The target is an SseB family protein from Miniimonas arenae: MAEPRRATPLEVAIRRATQGRVPTEVAVWSLYVATVFVLTPMTESGAPAPEGVQPLVLHREGKPFLAAFTHPDRVHPQFGEGRAVASLPGSVLLGAGAPEVGVVVNPATDIGFELPAEGLMAFRAVVQGPPPEEEGAAG

The starting binder is a nanobody: EVQLQASGGGLVQAGGSLRLSCAASRSIFSIYGMGWYRQAPGKQRELVASILSNGFTYYPDSVKGRFAISRDNAENTVYLQMNSLKPEDTAVYYCNTYLGSGREFWGQGTQVTVSS

The predicted pose of the binder on its target:
């Protein structure tokens, strides 16, 4: 009998948030501190491109989402062709998107988690804090 | 088990459009995702569109902006709208579906030929 892989702390947080047992913010902070996995274009040799990680982008209703996975075994093989699996700090993933780009973790699964672009921007504002006062950024 | 029937292929001039359909035989079970693949002679099969059960879509750069996948849940049918067709799009097109368990089911191919 094969031993099942233990749920990661992020997967536990996502499930609890989905069940309403913890606020959604717990899943977002768990994502921030986690290591996640993304699919990125490969070089000819099969290594990730040297310019850095470029996560797979999925779309829904015309809106883009960076796709991430809680573990390599969550990646459906059809998305993996021509791409390497790369690990990435969740803090980097959550800081990387353009203003209109959200994040989706484990898409279309019962341990999936979505953070639309506006929620992601609000979270980034919390993490970064207020702008420096010498710029006159009163607004 | 799921049986898939793809249709809508044919001969079209470059710049033209075709709409492919893939009907699934299951009457009550949801599918977790559907994909369209193509294979040209002497080439490996490649994914050209995917739609997940919750509506996320994916396209490789070679067809992005020209192809659109959509799903009719009431009919268990997936469509591939192909616009601005190029001779390089000539291939046999296949649909598949996959379940949450990871099992895949494939339809028979439909030929698309784009003449210059």
């Amino acid at each position: 009998m094969a031993e099942p892989r233990r749920a990661t702390p992020l997967e536990v947080a996502i499930r609890r948030a989905t069940q309403g047992r913890v606020p959604t913010e717990v899943a977002v902070w768990s994502l921030y501190v986690a290591t996640v996995f993304v699919l990125t274009p490969m070089t000819e040799s099969g290594a990730p491109a040297p310019e850095g990680v470029q996560p797979l982008v999925l779309h829904r209703e015309g809106k883009p989402f960076l796709a991430a996975f809680t573990h390599p075994d969550r990646v459906h093989p059809q998305f993996g062709e021509g791409r390497a699996v790369a690990s990435l700090p969740g803090s980097v993933l959550l800081g990387a998107g353009a203003p209109e780009v959200g994040v989706v973790v484990n898409p279309a699964t019962d341990i999936g988690f979505e953070l639309p672009a506006e929620g992601l921007m609000a979270f980034r504002a919390v993490v970064q804090g207020p702008p420096p006062e010498e710029e006159g950024a009163a607004g | 088990e799921v049986q898939l029937q793809a249709s809508g292929g044919g001969l079209v001039q470059a710049g033209g459009s075709l709409r492919l359909s893939c009907a699934a035989s299951r009457s009550i079970f949801s599918i977790y995702g559907m994909g369209w693949y193509r294979q040209a002679p002497g080439k490996q099969r490649e994914l050209v569109a995917s739609i997940l059960s919750n509506g996320f879509t994916y396209y490789p750069d070679s067809v992005k902006g020209r192809f659109a996948i959509s799903r009719d849940n009431a009919e268990n049918t997936v469509y591939l709208q192909m616009n601005s067709l190029k001779p390089e799009d000539t291939a046999v097109y296949y649909c598949n579906t996959y379940l949450g368990s990871g099992r895949e089911f494939w339809g028979q191919g439909t030929q698309v030929t784009v003449s210059s």

The site on the target includes His76, the helical residues Pro77, Gln78 and Phe79, a strand from Val57 to Arg60, and a loop from Pro107 to Thr109. The starting nanobody meets it mainly through its second binding loop, CDR2, with help from framework Leu47 and CDR3 Tyr98. Residues are numbered sequentially along each chain, not by an antibody scheme. Every structure and every statement about binding here comes from computation rather than experiment.

What does S50L, in the binder's CDR2, do to the starting design? Predicted affinity is higher, and this design becomes the running best. Ser50 hydrogen-bonds to target Gln78 and touches Phe79, whereas leucine gives up the bond and rests against both. Binder Tyr32 and Asn96 gain contacts with target Phe79 and Gln78 respectively, while binder Tyr58 loses its packing against Phe79 and Arg83. Fuller nonpolar coverage of the helix may outweigh the losses.

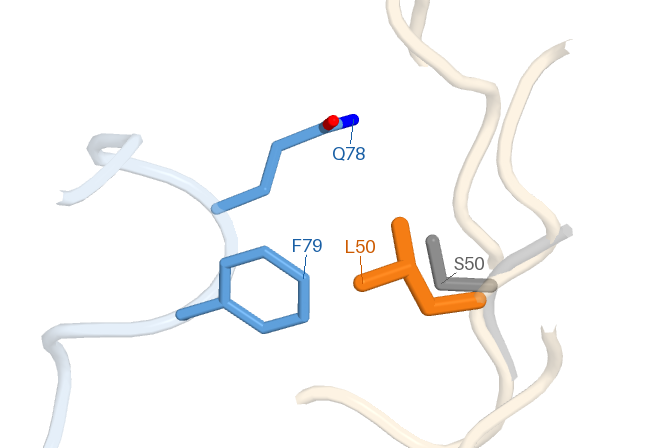
S50L beside target Gln78 and Phe79, with the old side chain in gray, the new one in orange and target residues in blue. The close-ups each come from a single predicted structure, whose polar contacts are dashed; the text counts only contacts that most of the models share.

How does an aromatic ring at the same position, L50Y, compare? Predicted affinity is much lower, so leucine stays. Tyrosine touches the same target residues, Gln78 and Phe79, but Phe79 now meets binder Tyr58 instead of Tyr32. The ring may fit poorly among its present neighbours, though the contacts do not explain so large a drop.

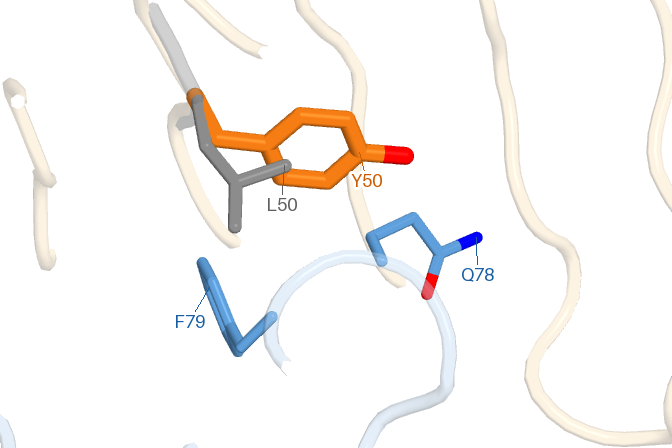
L50Y with target Gln78 and Phe79.

What follows from F56W, also in CDR2? This design has much lower predicted affinity and is set aside. Binder Phe56 lies among target Leu58, Arg60, Phe65, Val104 and Glu114. Tryptophan keeps these and adds His59 and Pro107, while binder Tyr32 loses touch with target Phe79. The double ring is probably too bulky here: touching more residues need not mean fitting better.

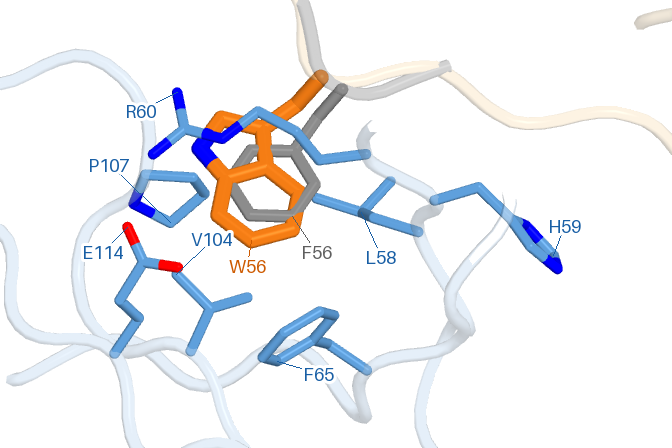
F56W among target Leu58, His59, Arg60, Phe65, Val104, Pro107 and Glu114.

How does the design respond to G100R in CDR3? Its predicted affinity is higher, and the edit joins Leu50 in the running best. Glycine makes no lasting contact, but arginine is long enough to donate a hydrogen bond to the backbone of target Ala108. That bond plausibly makes up for binder Tyr32 parting from target Thr109.

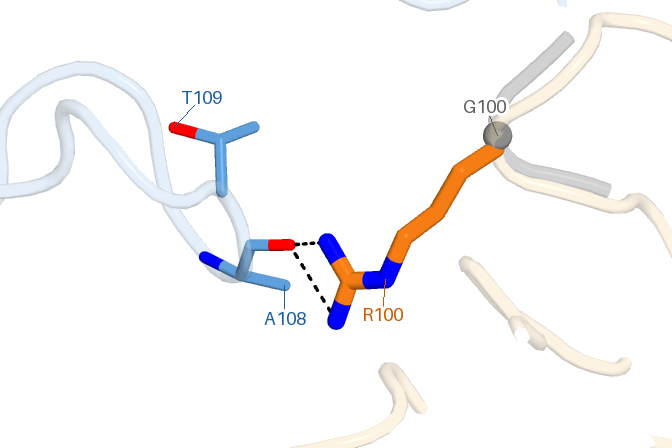
G100R near target Ala108 and Thr109.

What happens when Y58F removes a hydroxyl from CDR2? Predicted affinity is about the same, and Tyr58 is retained. Either ring leans on target Leu56, and phenylalanine also lies against Arg83. The hydroxyl seems to offer little net advantage in this design.

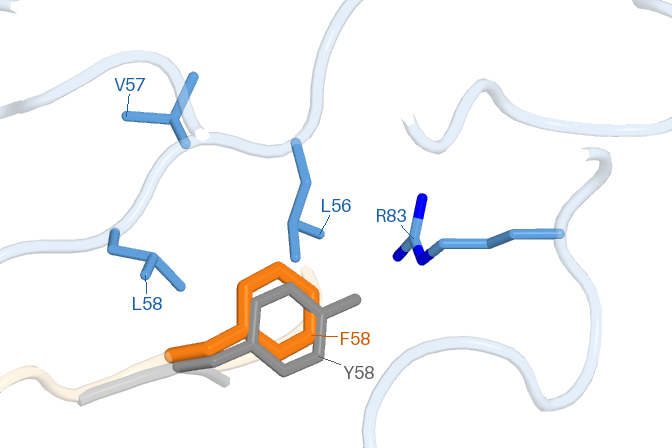
Y58F with target Leu56, Val57, Leu58 and Arg83.

Where does L52V, in CDR2, leave the design? Predicted affinity ends up much lower, and the running best is unchanged. Binder Leu52 spans target Phe79, Pro107 and Ala108, bridging helix and loop. The shorter valine no longer reaches Pro107, which suggests that length and shape matter here as well as hydrophobicity.

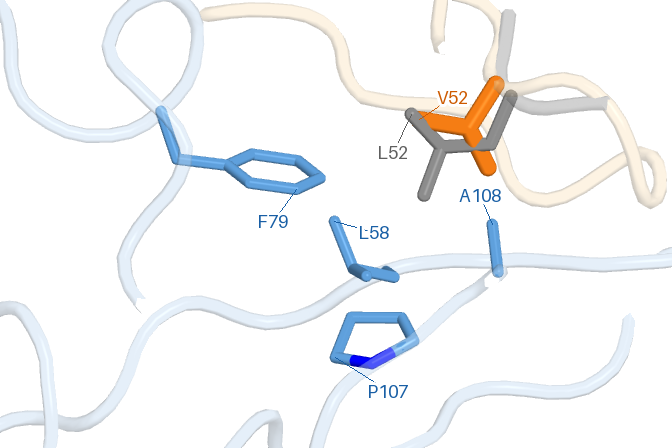
L52V with target Leu58, Phe79, Pro107 and Ala108.

What is the effect of G33P in CDR1? The result is much lower predicted affinity, so the edit is dropped. Glycine only grazes target Gln78, and proline only grazes His76 and Gln78. Elsewhere, binder Tyr32 loses target His76 and Ala108 and binder Arg100 loses its bond to Ala108, although binder Tyr58 regains target Phe79. Proline's rigid backbone may distort the loop and displace its neighbours.

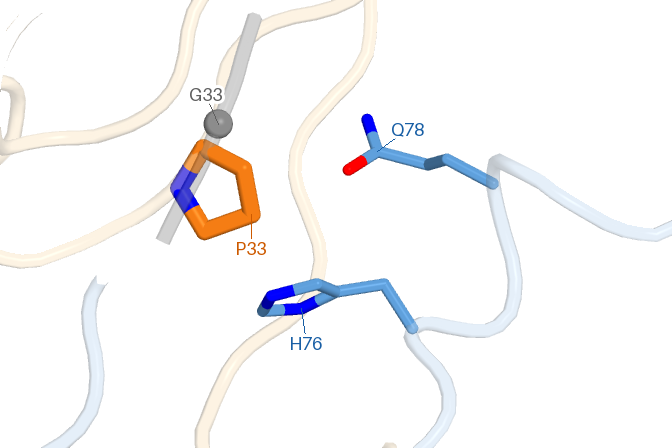
G33P near target His76 and Gln78.

How does N54F/L99S, which changes CDR2 and CDR3 together, fare? Predicted affinity is much lower, and neither edit is kept. In the running best, Asn54 touches target Ala108 and makes a backbone hydrogen bond to target Arg60, while binder Leu99 brushes target His76. The variant cannot be placed reliably on the target, so its contacts are unknown, and neither edit can be singled out as the cause.

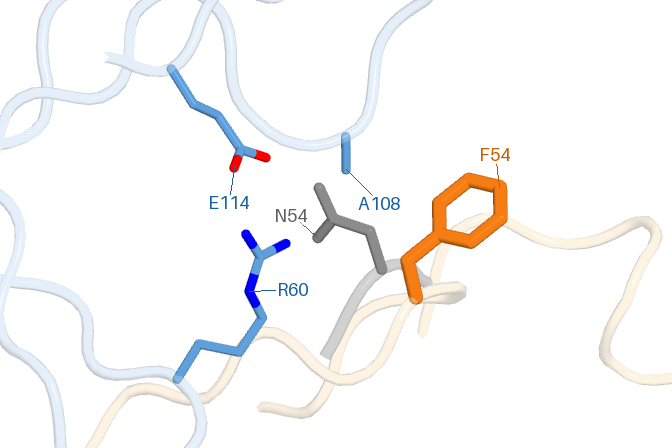
N54F, with the variant laid onto the earlier design's pose, near target Arg60, Ala108 and Glu114.

What does serine do in CDR1, as G33S? Predicted affinity is higher, making this the running best. Where glycine only skims target Gln78, serine hydrogen-bonds to it, and binder framework Tyr37 now does so too. Binder Tyr58 gains target Leu58, and binder Tyr98 loses target Pro77. A small polar side chain appears to satisfy the glutamine's amide without the backbone constraint of proline.

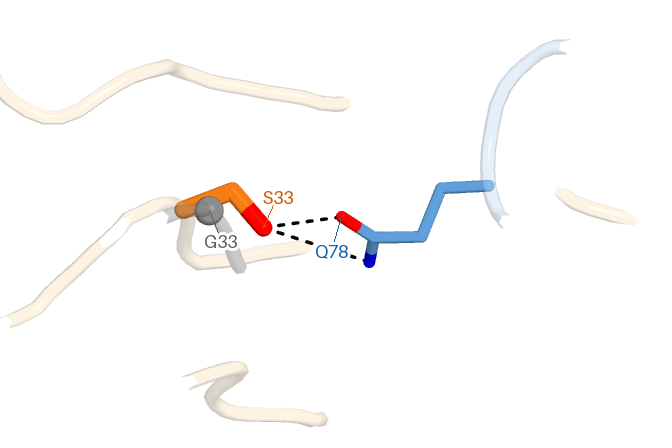
G33S beside target Gln78.

What comes of F29S/L50Y, in CDR1 and CDR2? The pair gives higher predicted affinity, and both edits are carried forward. Binder position 29 has no lasting target contact with either side chain. Tyr50 keeps leucine's contacts with target Gln78 and Phe79 and extends to Leu58. Binder Tyr32 and Ser33 settle against Gln78, and Tyr32 hydrogen-bonds to the backbone of target Pro107. In exchange, binder Tyr58 leaves Leu58, and binder Asn96 and Arg100 lose their bonds to the target.

The same L50Y edit lowers predicted affinity sharply in the earlier design, which lacks Ser29, Ser33 and Arg100. Its effect may therefore depend on its surroundings, but the gain here cannot be assigned to either edit alone.

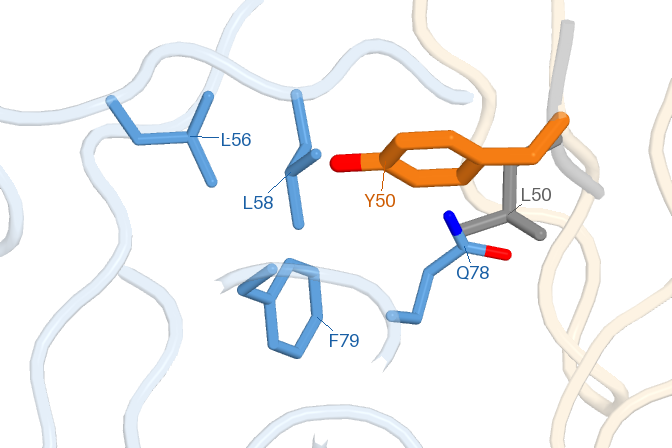
L50Y with target Leu56, Leu58, Gln78 and Phe79.

How does Y32V, in CDR1, compare with this running best? Predicted affinity is much lower, and tyrosine stays. Binder Tyr32 touches target His76, Gln78, Phe79 and Ala108 and bonds to the backbone of Pro107, whereas valine manages only a glancing contact with Ala108. Binder Ser33, Asn54 and Tyr58 lose interactions too, so the ring probably supports the surrounding interface.

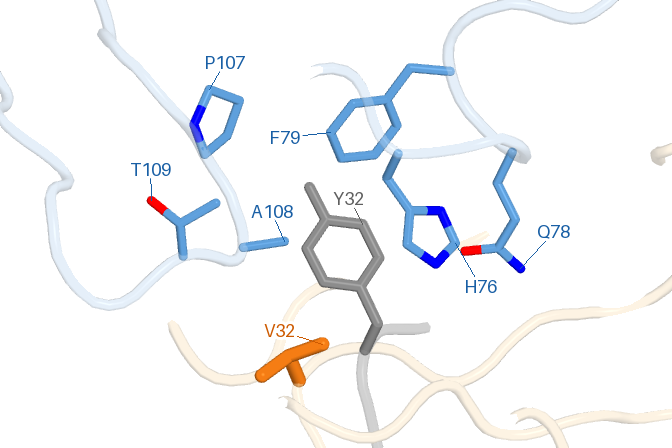
Y32V with target His76, Gln78, Phe79 and Pro107 to Thr109.

And what of a charged residue there, Y32D? Again predicted affinity is much lower, and the edit is discarded. Of tyrosine's contacts, aspartate keeps just a faint one with target Ala108. Binder Ser33 stops nestling against target Gln78, and binder Leu99 loses a backbone hydrogen bond to target His76. Since nonpolar and charged replacements both suffer, the missing tyrosine is a likelier cause than charge alone.

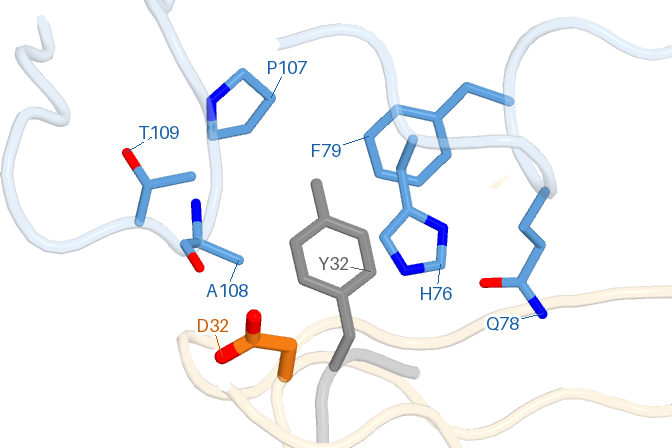
Y32D with target His76, Gln78, Phe79 and Pro107 to Thr109.

What does removing a charge from CDR3 with E104Q do? Predicted affinity is essentially unchanged, so the running best keeps Glu104. Neither side chain holds a contact with the target, which fits the neutral outcome.

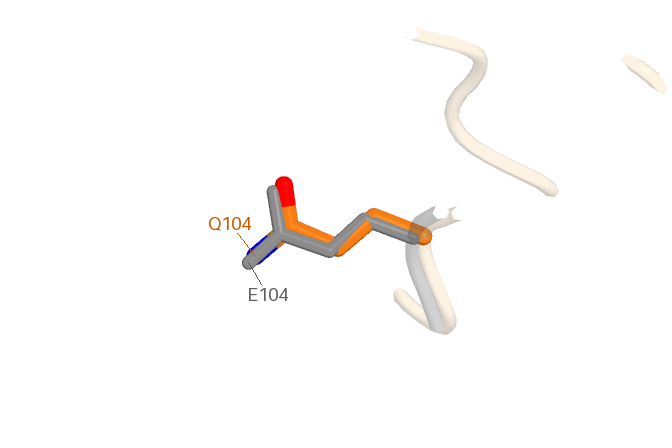
E104Q, with no target residue close enough to be drawn.

How does Y98S, also in CDR3, turn out? Predicted affinity stays about level, and Tyr98 remains. Its ring lies along target His76, Pro77 and Gln78, while serine scarcely reaches His76 and Gln78. The contacts do not explain why this loss costs so little.

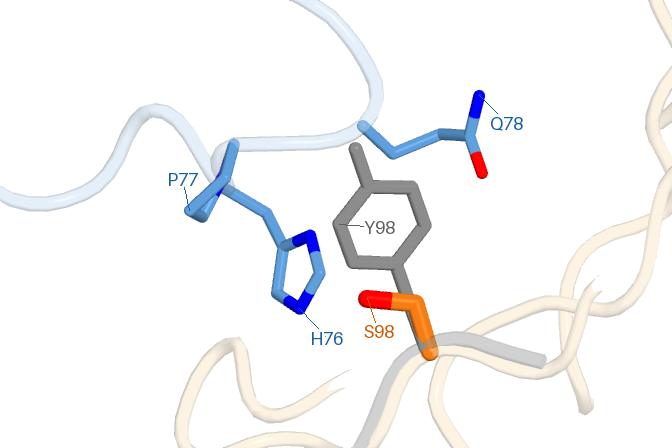
Y98S beside target His76, Pro77 and Gln78.

What happens when F56Y adds a hydroxyl in CDR2? There is little change in predicted affinity, and Phe56 is kept. Tyrosine still sits among target Leu58, Arg60, Phe65 and Val104, and it hydrogen-bonds to Glu114 where phenylalanine simply touches it. Binder Asn54 loses its backbone bond to target Arg60, so gain and loss may cancel. Unlike tryptophan, a single ring seems to fit.

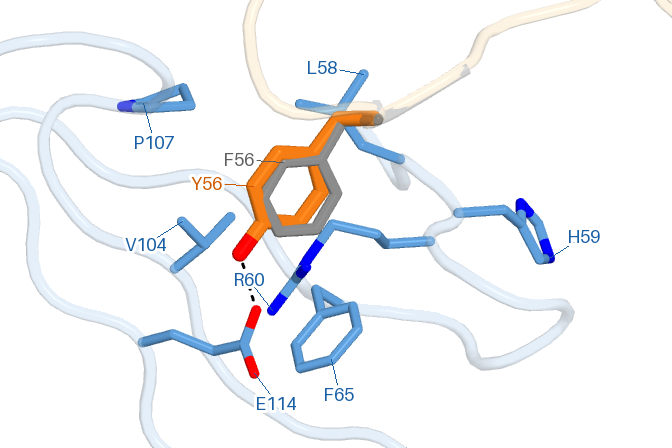
F56Y among target Leu58, His59, Arg60, Phe65, Val104, Pro107 and Glu114.

The best design overall is F29S/G33S/S50Y/G100R, with much higher predicted affinity than the start and a confidently modelled interface. Its sequence is: EVQLQASGGGLVQAGGSLRLSCAASRSISSIYSMGWYRQAPGKQRELVAYILSNGFTYYPDSVKGRFAISRDNAENTVYLQMNSLKPEDTAVYYCNTYLRSGREFWGQGTQVTVSS

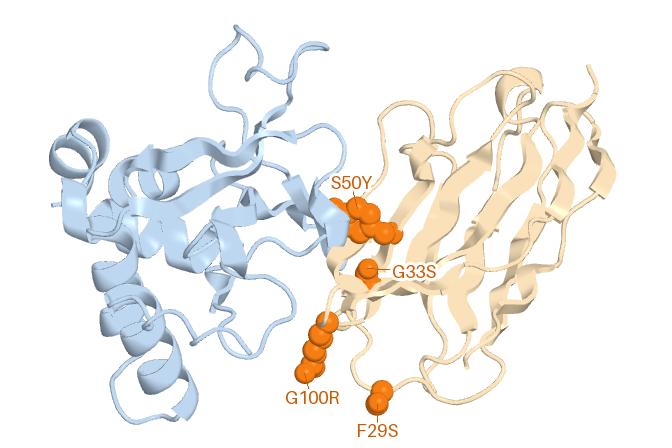
The final complex, with the target in pale blue, the binder in pale orange and side chains that differ from the start as orange spheres.

Against this target, the predictions favor a binder that covers target Gln78 and Phe79 while reaching the neighbouring loop and strand. On the binder, that means Tyr32 and Leu52 bridging helix and loop, with a small polar Ser33 and framework Tyr37 hydrogen-bonding to the glutamine. Position 50 does well with a side chain that covers the helix: leucine, or tyrosine in the company of Ser29, Ser33 and Arg100. Along the target strand, binder position 56 suits a single aromatic ring, and Thr57 pairs its backbone with that of target His59.

The predictions tolerate the edits tried at binder positions 58, 98 and 104. They disfavor smaller side chains at 32 and 52, proline at 33, tryptophan at 56, and the N54F/L99S pair.